Antibody substitutions against sporulation protein YqfC

The binder covers a patch of β-strands and adjoining loops where charged, polar and hydrophobic side chains lie close together. This surface belongs to sporulation protein YqfC from Clostridiales Family XVII. Incertae Sedis, and the binder is an antibody Fv. Every complex described here is a computed model, so each binding outcome is a prediction rather than a measurement.

Target sequence: MSGKGRTIQRFTEILEIPPEVLVNVPRVEVVGHLQFRVENHRGLEQYEPHRVVLRIPDGRLIVTGRELVIGWIDKNELLVTGQVRSLVFKAGNL

Starting design: VH: QVQLVQSGAEVKKPGSSVKVSCKASGYTFTFNAIEWVRQAPGQGLEWMGIIDPVDGYTDYNQRFKGRVTITADESTSTAYMELSSLRSEDTAVYYCARANEAYGYSLDLWGQGTLVTVSS VL: DIVMTQTPLSLSVTPGQPASISCRSSQSLVGEFYLGSLHWYLQKPGQSPQLLIYEVSNRFSGVPDRFSGSGSGTDFTLKISRVEAEDVGVYYCMQYWNFTSTFGQGTKLEIK

Here is the predicted structure of the unmutated complex.
């Protein structure tokens, strides 16, 4: 039995979030001000050394900083290094 | 009613500046970017720049060589475009438009346009 | 800089006949991970532009189904299956990419 599956399910029960929602939302890992990694993105809308914008299921993720550089990207993941200053989740139209 | 309402027509002399306002109503101002587009008499549409009101980020058409400044005031739901060092070829209708981020930044809502005439 | 090229620049159409307008981008949308978008607008005489088609092929609210868009990569097309008198005006394509927008030069549609 996979411990990962059981761990996720218990976490979502505490938070009252269905497990299938958690696998379909963006997951962001930030290591200090040095880098961020995003899972489950829906594509890159803007990439500048000071600003990275990703489409996500419910809107946009806007990351600002300095000397931001894509370390790697594929259809599900993005890694950016550089000086990370802020992350903002911008909701879609309501 | 969802709308963008622009300030009125202006007549300017060469070398001066103009600041056009664009007031948004009927939607949450920070949810979408605002673009500025101009149209000289008998000519096509020319993109000037964009602002994201959520963080004030801007980008501009390099053709204007830093003469354009776009700002936004969230408290009044108003975007502004200022064009400095005006020349006769800047005579145009200036539009603001909502770049709807849910529809690929398509311009789904346009202001009525502001005629700026530059003459000596 | 991206250049959007429309053809034809002028079009004279008998009512009820089809019309087709092409738009070509000088820059291919590079990579499967980058999002670019192509939109179509109509500016009727004396009016502000209005959105017709967003993201290549989606009709905006209230746009008649005689309008359709298609294309990919650098080549895009707007079609009107049966031109009506109210379709007179200038049609623009616009590419959005990397927080910038670029218009084509416009195609004037007239009724013959």
């Amino acid at each position: 039995m996979s411990g990962k599956g059981r761990t996720i399910q218990r976490f979502t029960e505490i938070l009252e979030i269905p497990p299938e929602v958690l696998v379909n939302v963006p997951r962001v890992e930030v290591v200090g001000h040095l880098q961020f990694r995003v899972e489950n993105h829906r594509g890159l809308e803007q990439y500048e050394p000071h600003r990275v914008v990703l489409r996500i299921p419910d809107g946009r993720l806007i990351v600002t900083g300095r000397e931001l550089v894509i370390g790697w990207i594929d259809k599900n993941e993005l890694l950016v290094t550089g000086q990370v200053r802020s992350l903002v989740f911008k909701a879609g139209n309501l | 009613q969802v709308q963008l309402v622009q300030s009125g027509a202006e007549v300017k002399k060469p070398g001066s500046s103009v600041k056009v306002s664009c007031k948004a109503s009927g939607y949450t101002f920070t949810f979408n970017a605002i673009e500025w587009v101009r149209q000289a008499p008998g000519q096509g549409l020319e993109w000037m720049g964009i602002i994201d009101p959520v963080d004030g980020y801007t980008d501009y058409n390099q053709r204007f060589k830093g003469r354009v400044t776009i700002t936004a005031d969230e408290s009044t739901s108003t975007a502004y475009m200022e064009l400095s060092s005006l020349r006769s070829e800047d005579t145009a209708v200036y539009y603001c438009a909502r770049a709807n981020e849910a529809y690929g930044y398509s311009l789904d809502l346009w202001g009525q346009g502001t005629l700026v005439t530059v003459s000596s | 800089d991206i250049v959007m090229t429309q053809t034809p620049l002028s079009l004279s159409v008998t009512p009820g006949q089809p019309a087709s307008i092409s738009c070509r981008s000088s820059q291919s949308l590079v990579g499967e991970f980058y999002l670019g978008s192509l939109h179509w607008y109509l500016q009727k005489p004396g009016q502000s532009p209005q959105l017709l088609i967003y993201e290549v092929s989606n009709r905006f609210s209230g746009v008649p189904d005689r309008f359709s868009g298609s294309g990919s990569g650098t080549d895009f097309t707007l079609k009107i299956s049966r031109v009506e008198a109210e379709d007179v005006g200038v049609y623009y394509c616009m590419q959005y990419w990397n927080f910038t927008s670029t218009f084509g030069q416009g195609t004037k549609l007239e009724i013959k």

HC and LC mark residues of the antibody's heavy and light chains, numbered sequentially along each chain. Each mutant is made from and compared with the working design, which is the best so far and initially the starting design. A substitution is carried forward only where stated.

Q: What does LC Y34L do in CDR-L1?

A: Predicted binding is greatly improved, and this mutant becomes the working design. The starting design cannot be placed reliably on the target, whereas LC L34 rests against target L44 and Q46. This spot may prefer a wholly nonpolar side chain to one tipped with a hydroxyl.

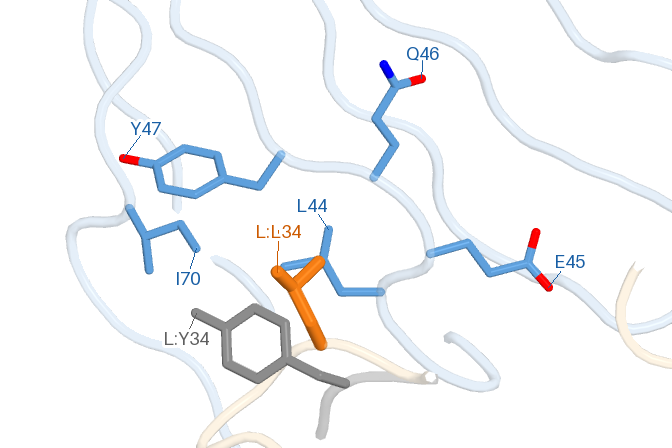
LC Y34L is shown with the old side chain in gray, the new one in orange and target L44, E45, Q46, Y47 and I70 in blue. Here and below, any dashes link polar atoms that lie close in one sampled model; the discussion ignores those that don't recur across predictions.

Q: How does HC Y105R in CDR-H3 fare?

A: Predicted affinity falls sharply. HC Y105 lies against target E45 and hydrogen bonds to it, but with arginine the model finds no dependable binding arrangement. Although arginine could pair with glutamate, opposite charge apparently cannot replace the fit of the tyrosine.

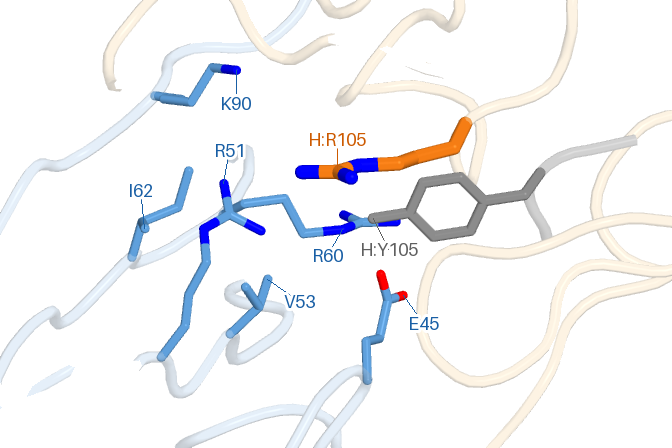
HC Y105R is shown with target E45, V53, R60 and nearby residues.

Q: What follows from HC D52V in CDR-H2?

A: The mutant is a far poorer predicted binder. HC D52 forms salt bridges with target R51 and K90. Uncharged valine can form neither, which probably explains why the antibody's position on the target becomes uncertain.

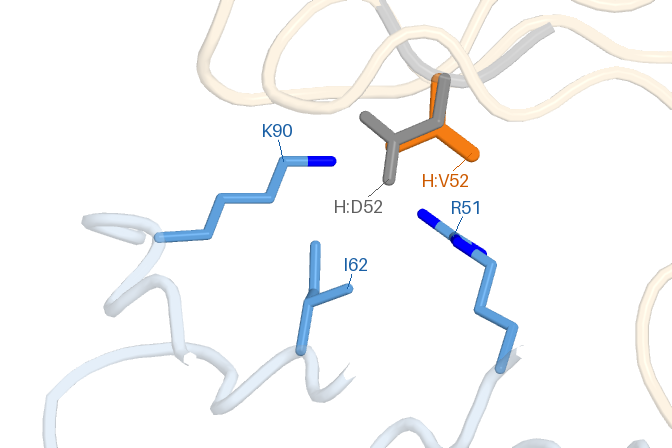
HC D52V is laid onto the working design's pose beside target R51, I62 and K90.

Q: What is the effect of HC N32Y in CDR-H1?

A: Predicted binding is reduced. HC N32 only grazes target K90 and N93. Tyrosine sits more fully against N93, but HC F31 loses contact with target G92, and LC F33 with target L44 and Y47. The larger ring may gain its contact by shifting both antibody chains.

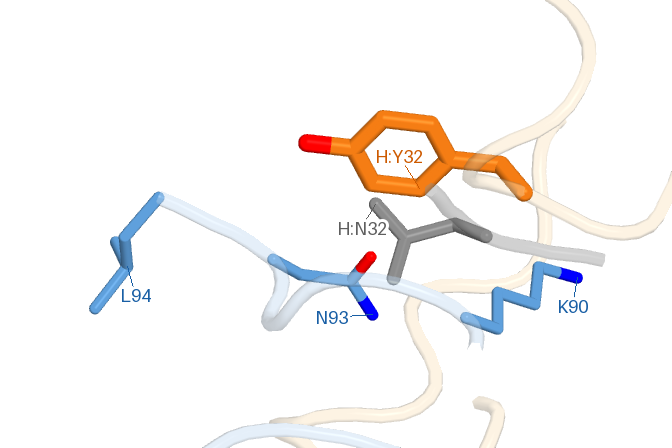
HC N32Y appears with target K90, N93 and L94.

Q: And HC N100D, in CDR-H3?

A: Predicted affinity falls steeply, and the complex is no longer modeled with confidence. HC N100 has only a glancing contact with target N93, too little to explain the result. Aspartate is nearly the same shape, so the added charge or the lost amide may disturb the loop.

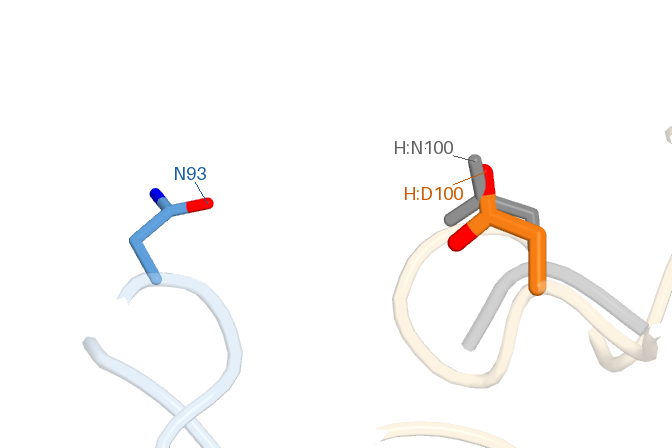
HC N100D is drawn beside target N93.

Q: What happens with LC N98K in CDR-L3?

A: Predicted binding is greatly reduced. LC N98 hydrogen bonds to target E48 and to the backbone of target Y47, while the lysine mutant has no reliable placement. Lysine complements the glutamate's charge, but is probably too long to reproduce the short amide's bonds.

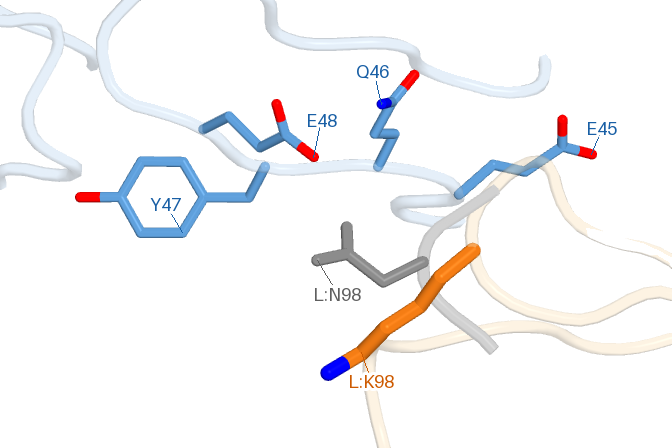
LC N98K is shown with target E45, Q46, Y47 and E48.

Q: How does HC T30E in CDR-H1 compare?

A: Predicted binding is essentially unchanged, so threonine stays. Either side chain merely brushes target K90, and the glutamate forms no salt bridge with it. HC F31 loses its contact with target G92 at little apparent cost.

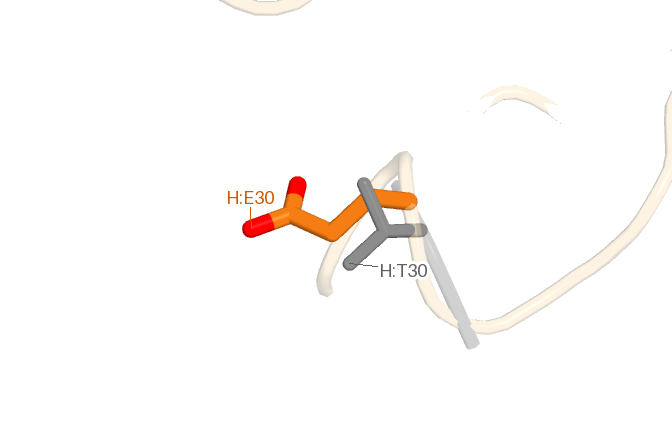
HC T30E is shown with no target residue close enough to be drawn.

Q: What does LC E55Y do in CDR-L2?

A: Predicted affinity holds about level, and glutamate is retained. LC E55 forms a salt bridge with target R55, and tyrosine hydrogen bonds to the same arginine. One polar contact seems to serve about as well as the other.

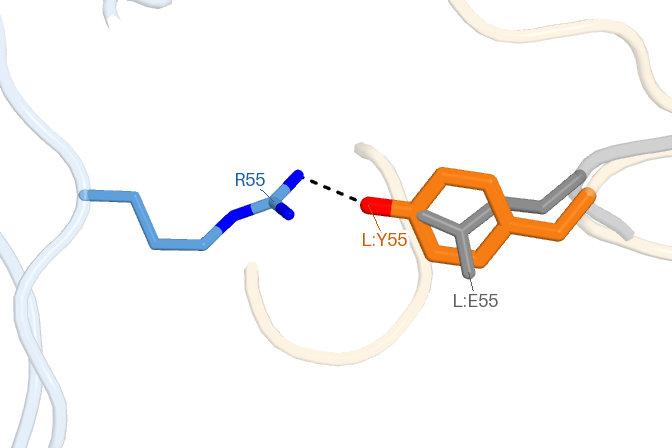
LC E55Y appears beside target R55.

Q: What comes of LC S37Y in CDR-L1?

A: Predicted affinity rises, and the substitution joins LC Y34L in the working design. Serine makes no consistent contact, while tyrosine lies against target E45 and hydrogen bonds to it. LC L35 now also meets E45, and HC Y105 gains a hydrogen bond to target R60. These additions appear to outweigh the lost contacts of HC F31 with target G92 and LC F33 with target Y47.

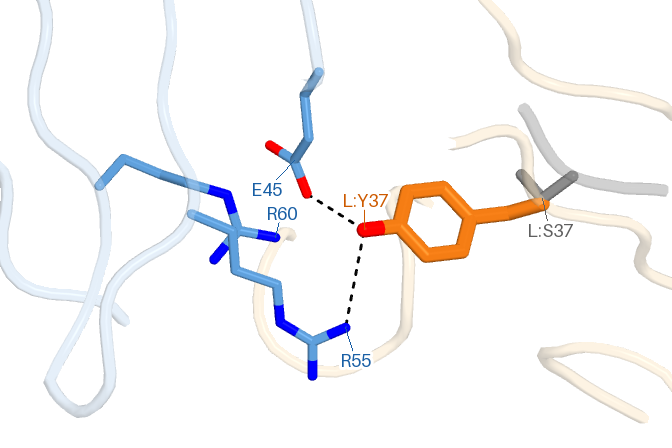
LC S37Y is drawn with target E45, R55 and R60.

Q: How does HC Y57S in CDR-H2 fare?

A: It yields a much poorer predicted binder, with no well-defined position on the target. HC Y57 hydrogen bonds to target Q46 and spreads across Q46, H50 and R51. Serine keeps a hydroxyl, but presumably lacks the reach and broad face that the ring supplies.

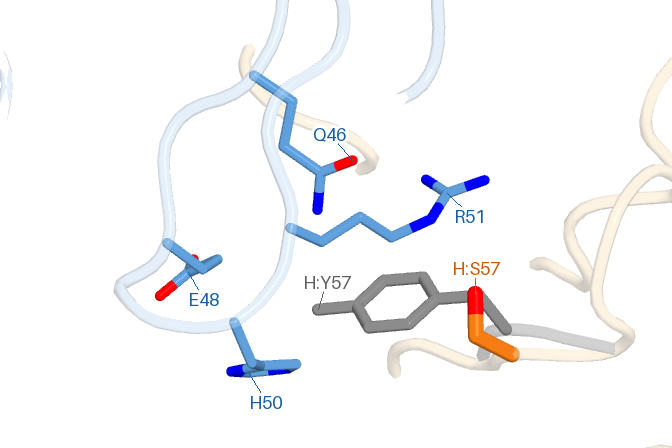
HC Y57S is laid onto the working design's pose with target Q46, E48, H50 and R51.

Q: What is the effect of HC Y105G in CDR-H3?

A: Predicted binding is strongly reduced. HC Y105 by now hydrogen bonds to target E45 and R60 while resting on E45, and glycine keeps no lasting contact. A hydrogen bond from HC N32 to target N93 also disappears. Together with the arginine mutant, this suggests a need for tyrosine's combination of ring and hydroxyl.

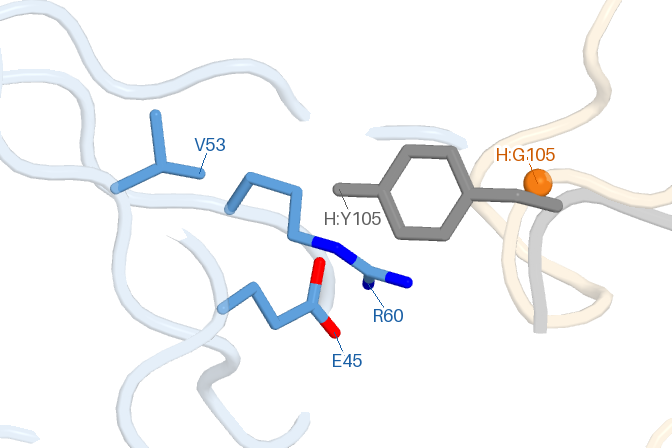
HC Y105G is shown with target E45, V53 and R60.

Q: What about LC L35N in CDR-L1?

A: Predicted affinity falls. The backbone hydrogen bond to target L44 survives, as it needs no particular side chain, but leucine's packing against target G43 and E45 is gone. LC L34 picks up a contact with E45, apparently too little to make up for the lost nonpolar surface.

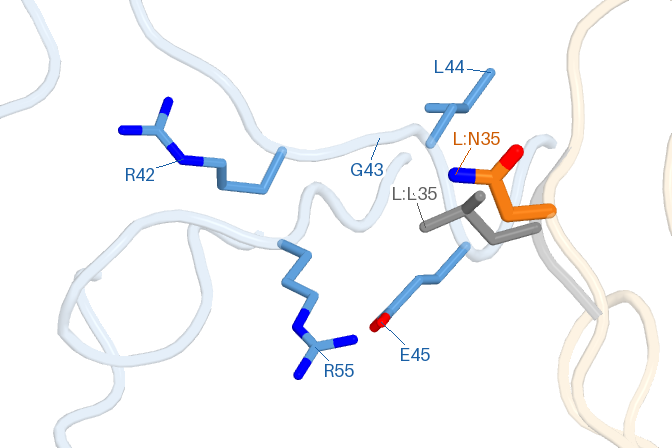
LC L35N appears with target R42, G43, L44, E45 and R55.

Q: What does LC Y37K do in CDR-L1?

A: The mutant is a poorer predicted binder. Despite its opposite charge, lysine only skims target E45, giving up tyrosine's hydrogen bond and packing. The heavy chain shifts too: among other changes, HC D52 trades its salt bridge with target K90 for one with target R60, and HC E101 loses its backbone hydrogen bond to R60. The cost may therefore be spread across the interface.

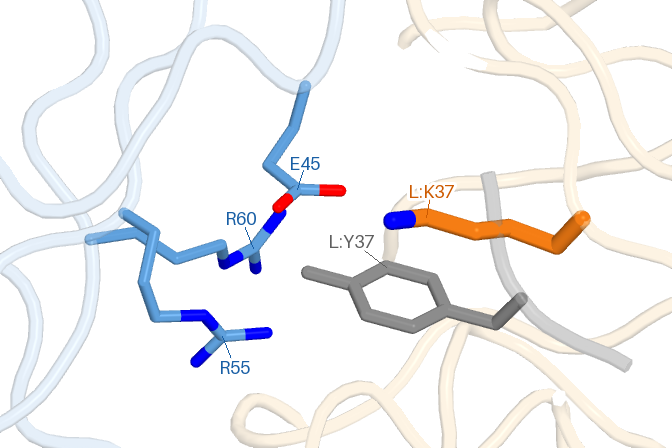
LC Y37K is drawn beside target E45, R55 and R60.

Q: How does LC L34F in CDR-L1 compare?

A: Predicted binding is about the same, and leucine stays. Phenylalanine keeps the contacts with target L44 and Q46 and adds E45. LC F33 gains a backbone hydrogen bond with target L44 and contacts with target D74 and K75, while HC N32 loses its bond to target N93. Since a ring fits here, the starting tyrosine's drawback may be its hydroxyl.

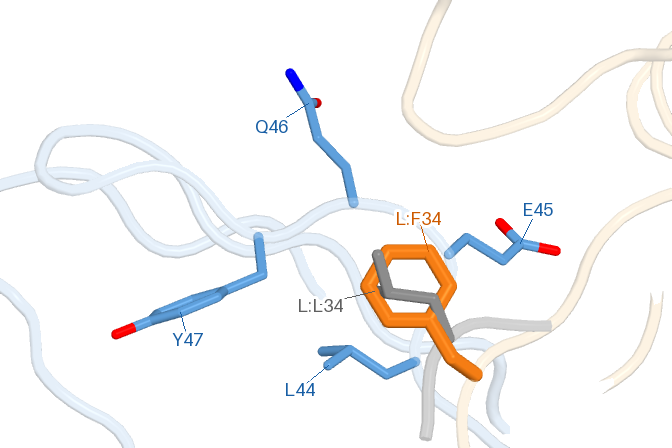
LC L34F is shown with target L44, E45, Q46 and Y47.

Q: What happens with LC Y37H in CDR-L1?

A: Predicted binding is reduced. Histidine still hydrogen bonds to target E45 but no longer packs against it, and HC Y105 loses its hydrogen bonds to target E45 and R60. LC F33 regains target Y47 and LC E55 regains its salt bridge with target R55, without making up the difference. The larger tyrosine may both cover E45 and help position HC Y105.

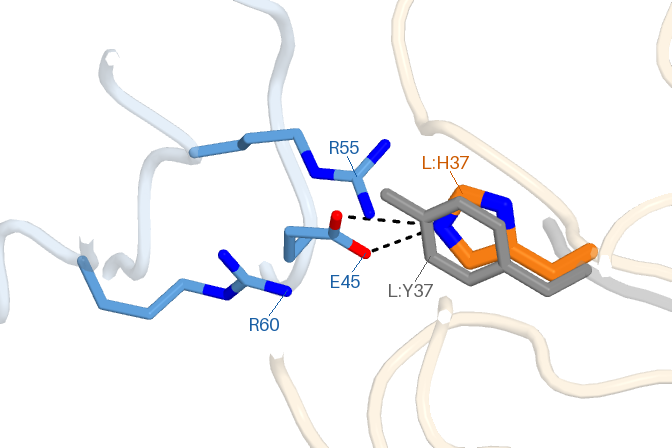
LC Y37H appears with target E45, R55 and R60.

Q: And HC R98Y, at the base of CDR-H3?

A: Predicted affinity is more or less unchanged, so arginine remains. Neither side chain engages the target consistently, which probably explains the tolerance. HC F31 loses contact with target A91 and HC N32 its hydrogen bond to target N93, with little evident effect.

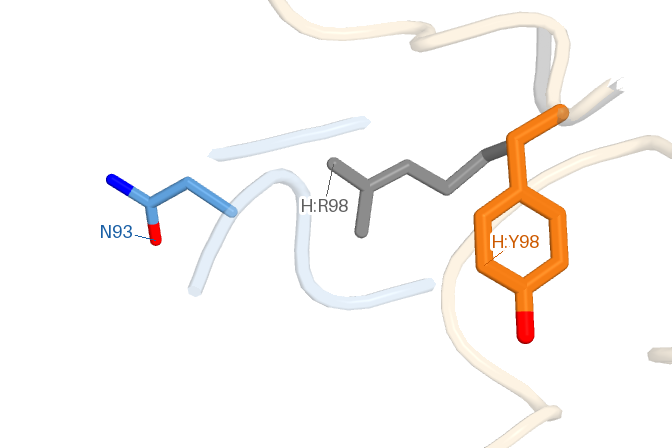
HC R98Y is drawn with target N93.

Q: What follows from LC F99S in CDR-L3?

A: This mutant is a better predicted binder and becomes the working design. Serine sits against target Q46 just as phenylalanine does, and HC Y57 gains packing and a hydrogen bond with target E48. The HC N32 bond to target N93 and the packing of HC E101 against target R60 are lost. Removing the bulky ring may let HC Y57 settle more closely onto the target.

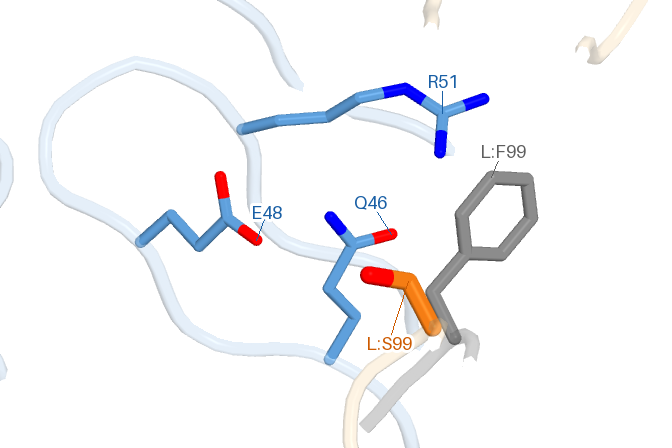
LC F99S is shown beside target Q46, E48 and R51.

Q: What is the effect of LC N98G in CDR-L3?

A: Predicted affinity falls a long way. LC N98 lies against target Q46 and hydrogen bonds to the backbone of target Y47, whereas glycine makes only faint contact with target E45. HC E101 recovers its packing against target R60, but this does not compensate. As with lysine, the likely cause is the loss of an amide that fits against the target strand.

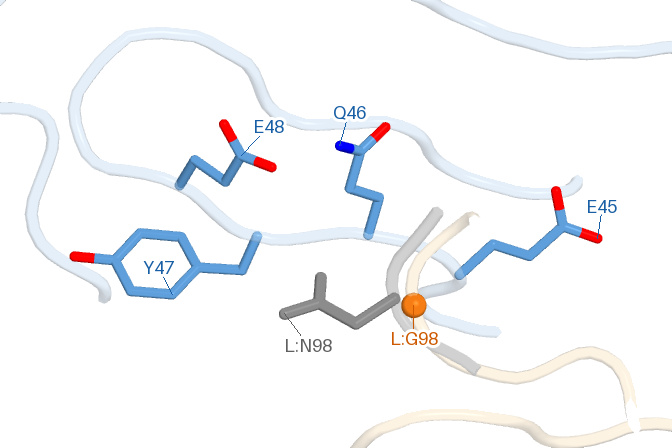
LC N98G appears with target E45, Q46, Y47 and E48.

The best design overall is LC Y34L+S37Y+F99S, with the heavy chain unchanged. It is a far better predicted binder than the starting design, although its interface is modeled with only moderate confidence.

Final design: VH: QVQLVQSGAEVKKPGSSVKVSCKASGYTFTFNAIEWVRQAPGQGLEWMGIIDPVDGYTDYNQRFKGRVTITADESTSTAYMELSSLRSEDTAVYYCARANEAYGYSLDLWGQGTLVTVSS VL: DIVMTQTPLSLSVTPGQPASISCRSSQSLVGEFLLGYLHWYLQKPGQSPQLLIYEVSNRFSGVPDRFSGSGSGTDFTLKISRVEAEDVGVYYCMQYWNSTSTFGQGTKLEIK

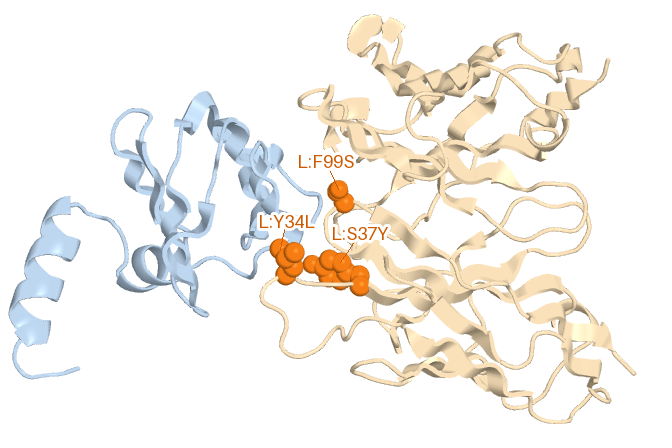
The whole final complex is shown with the target in pale blue, the binder in pale orange and the side chains that differ from the start as orange spheres.

The predictions favor a binder that fits closely along target G43 to E48. That calls for leucine or phenylalanine at LC 34, leucine at LC 35, and asparagine at LC 98 to bond with the target backbone. Tyrosines are preferred at LC 37 and HC 105, where they cover and hydrogen bond to target E45, and at HC 57, against target Q46, E48, H50 and R51. At LC 99, a small serine is favored over phenylalanine.

For target R51 and K90, the models favor acidic partners. HC D52 bridges both, supported by HC D55 at R51 and HC E101 at K90, though no mutant tests those two supporting residues. Also untested is HC D59, which lies near the like charge of target E48. HC 30, HC 98 and LC 55 each tolerate the one alternative tried.

The predictions argue against shrinking the interface tyrosines or LC N98, removing the charge of HC D52, making LC 35 polar, or placing tyrosine at LC 34 or HC 32 or aspartate at HC 100. They also discourage swapping a well-fitted neutral side chain for lysine or arginine just because a target glutamate is near. Around target E45 and E48, shape and hydrogen bond geometry appear to count for more than opposite charge.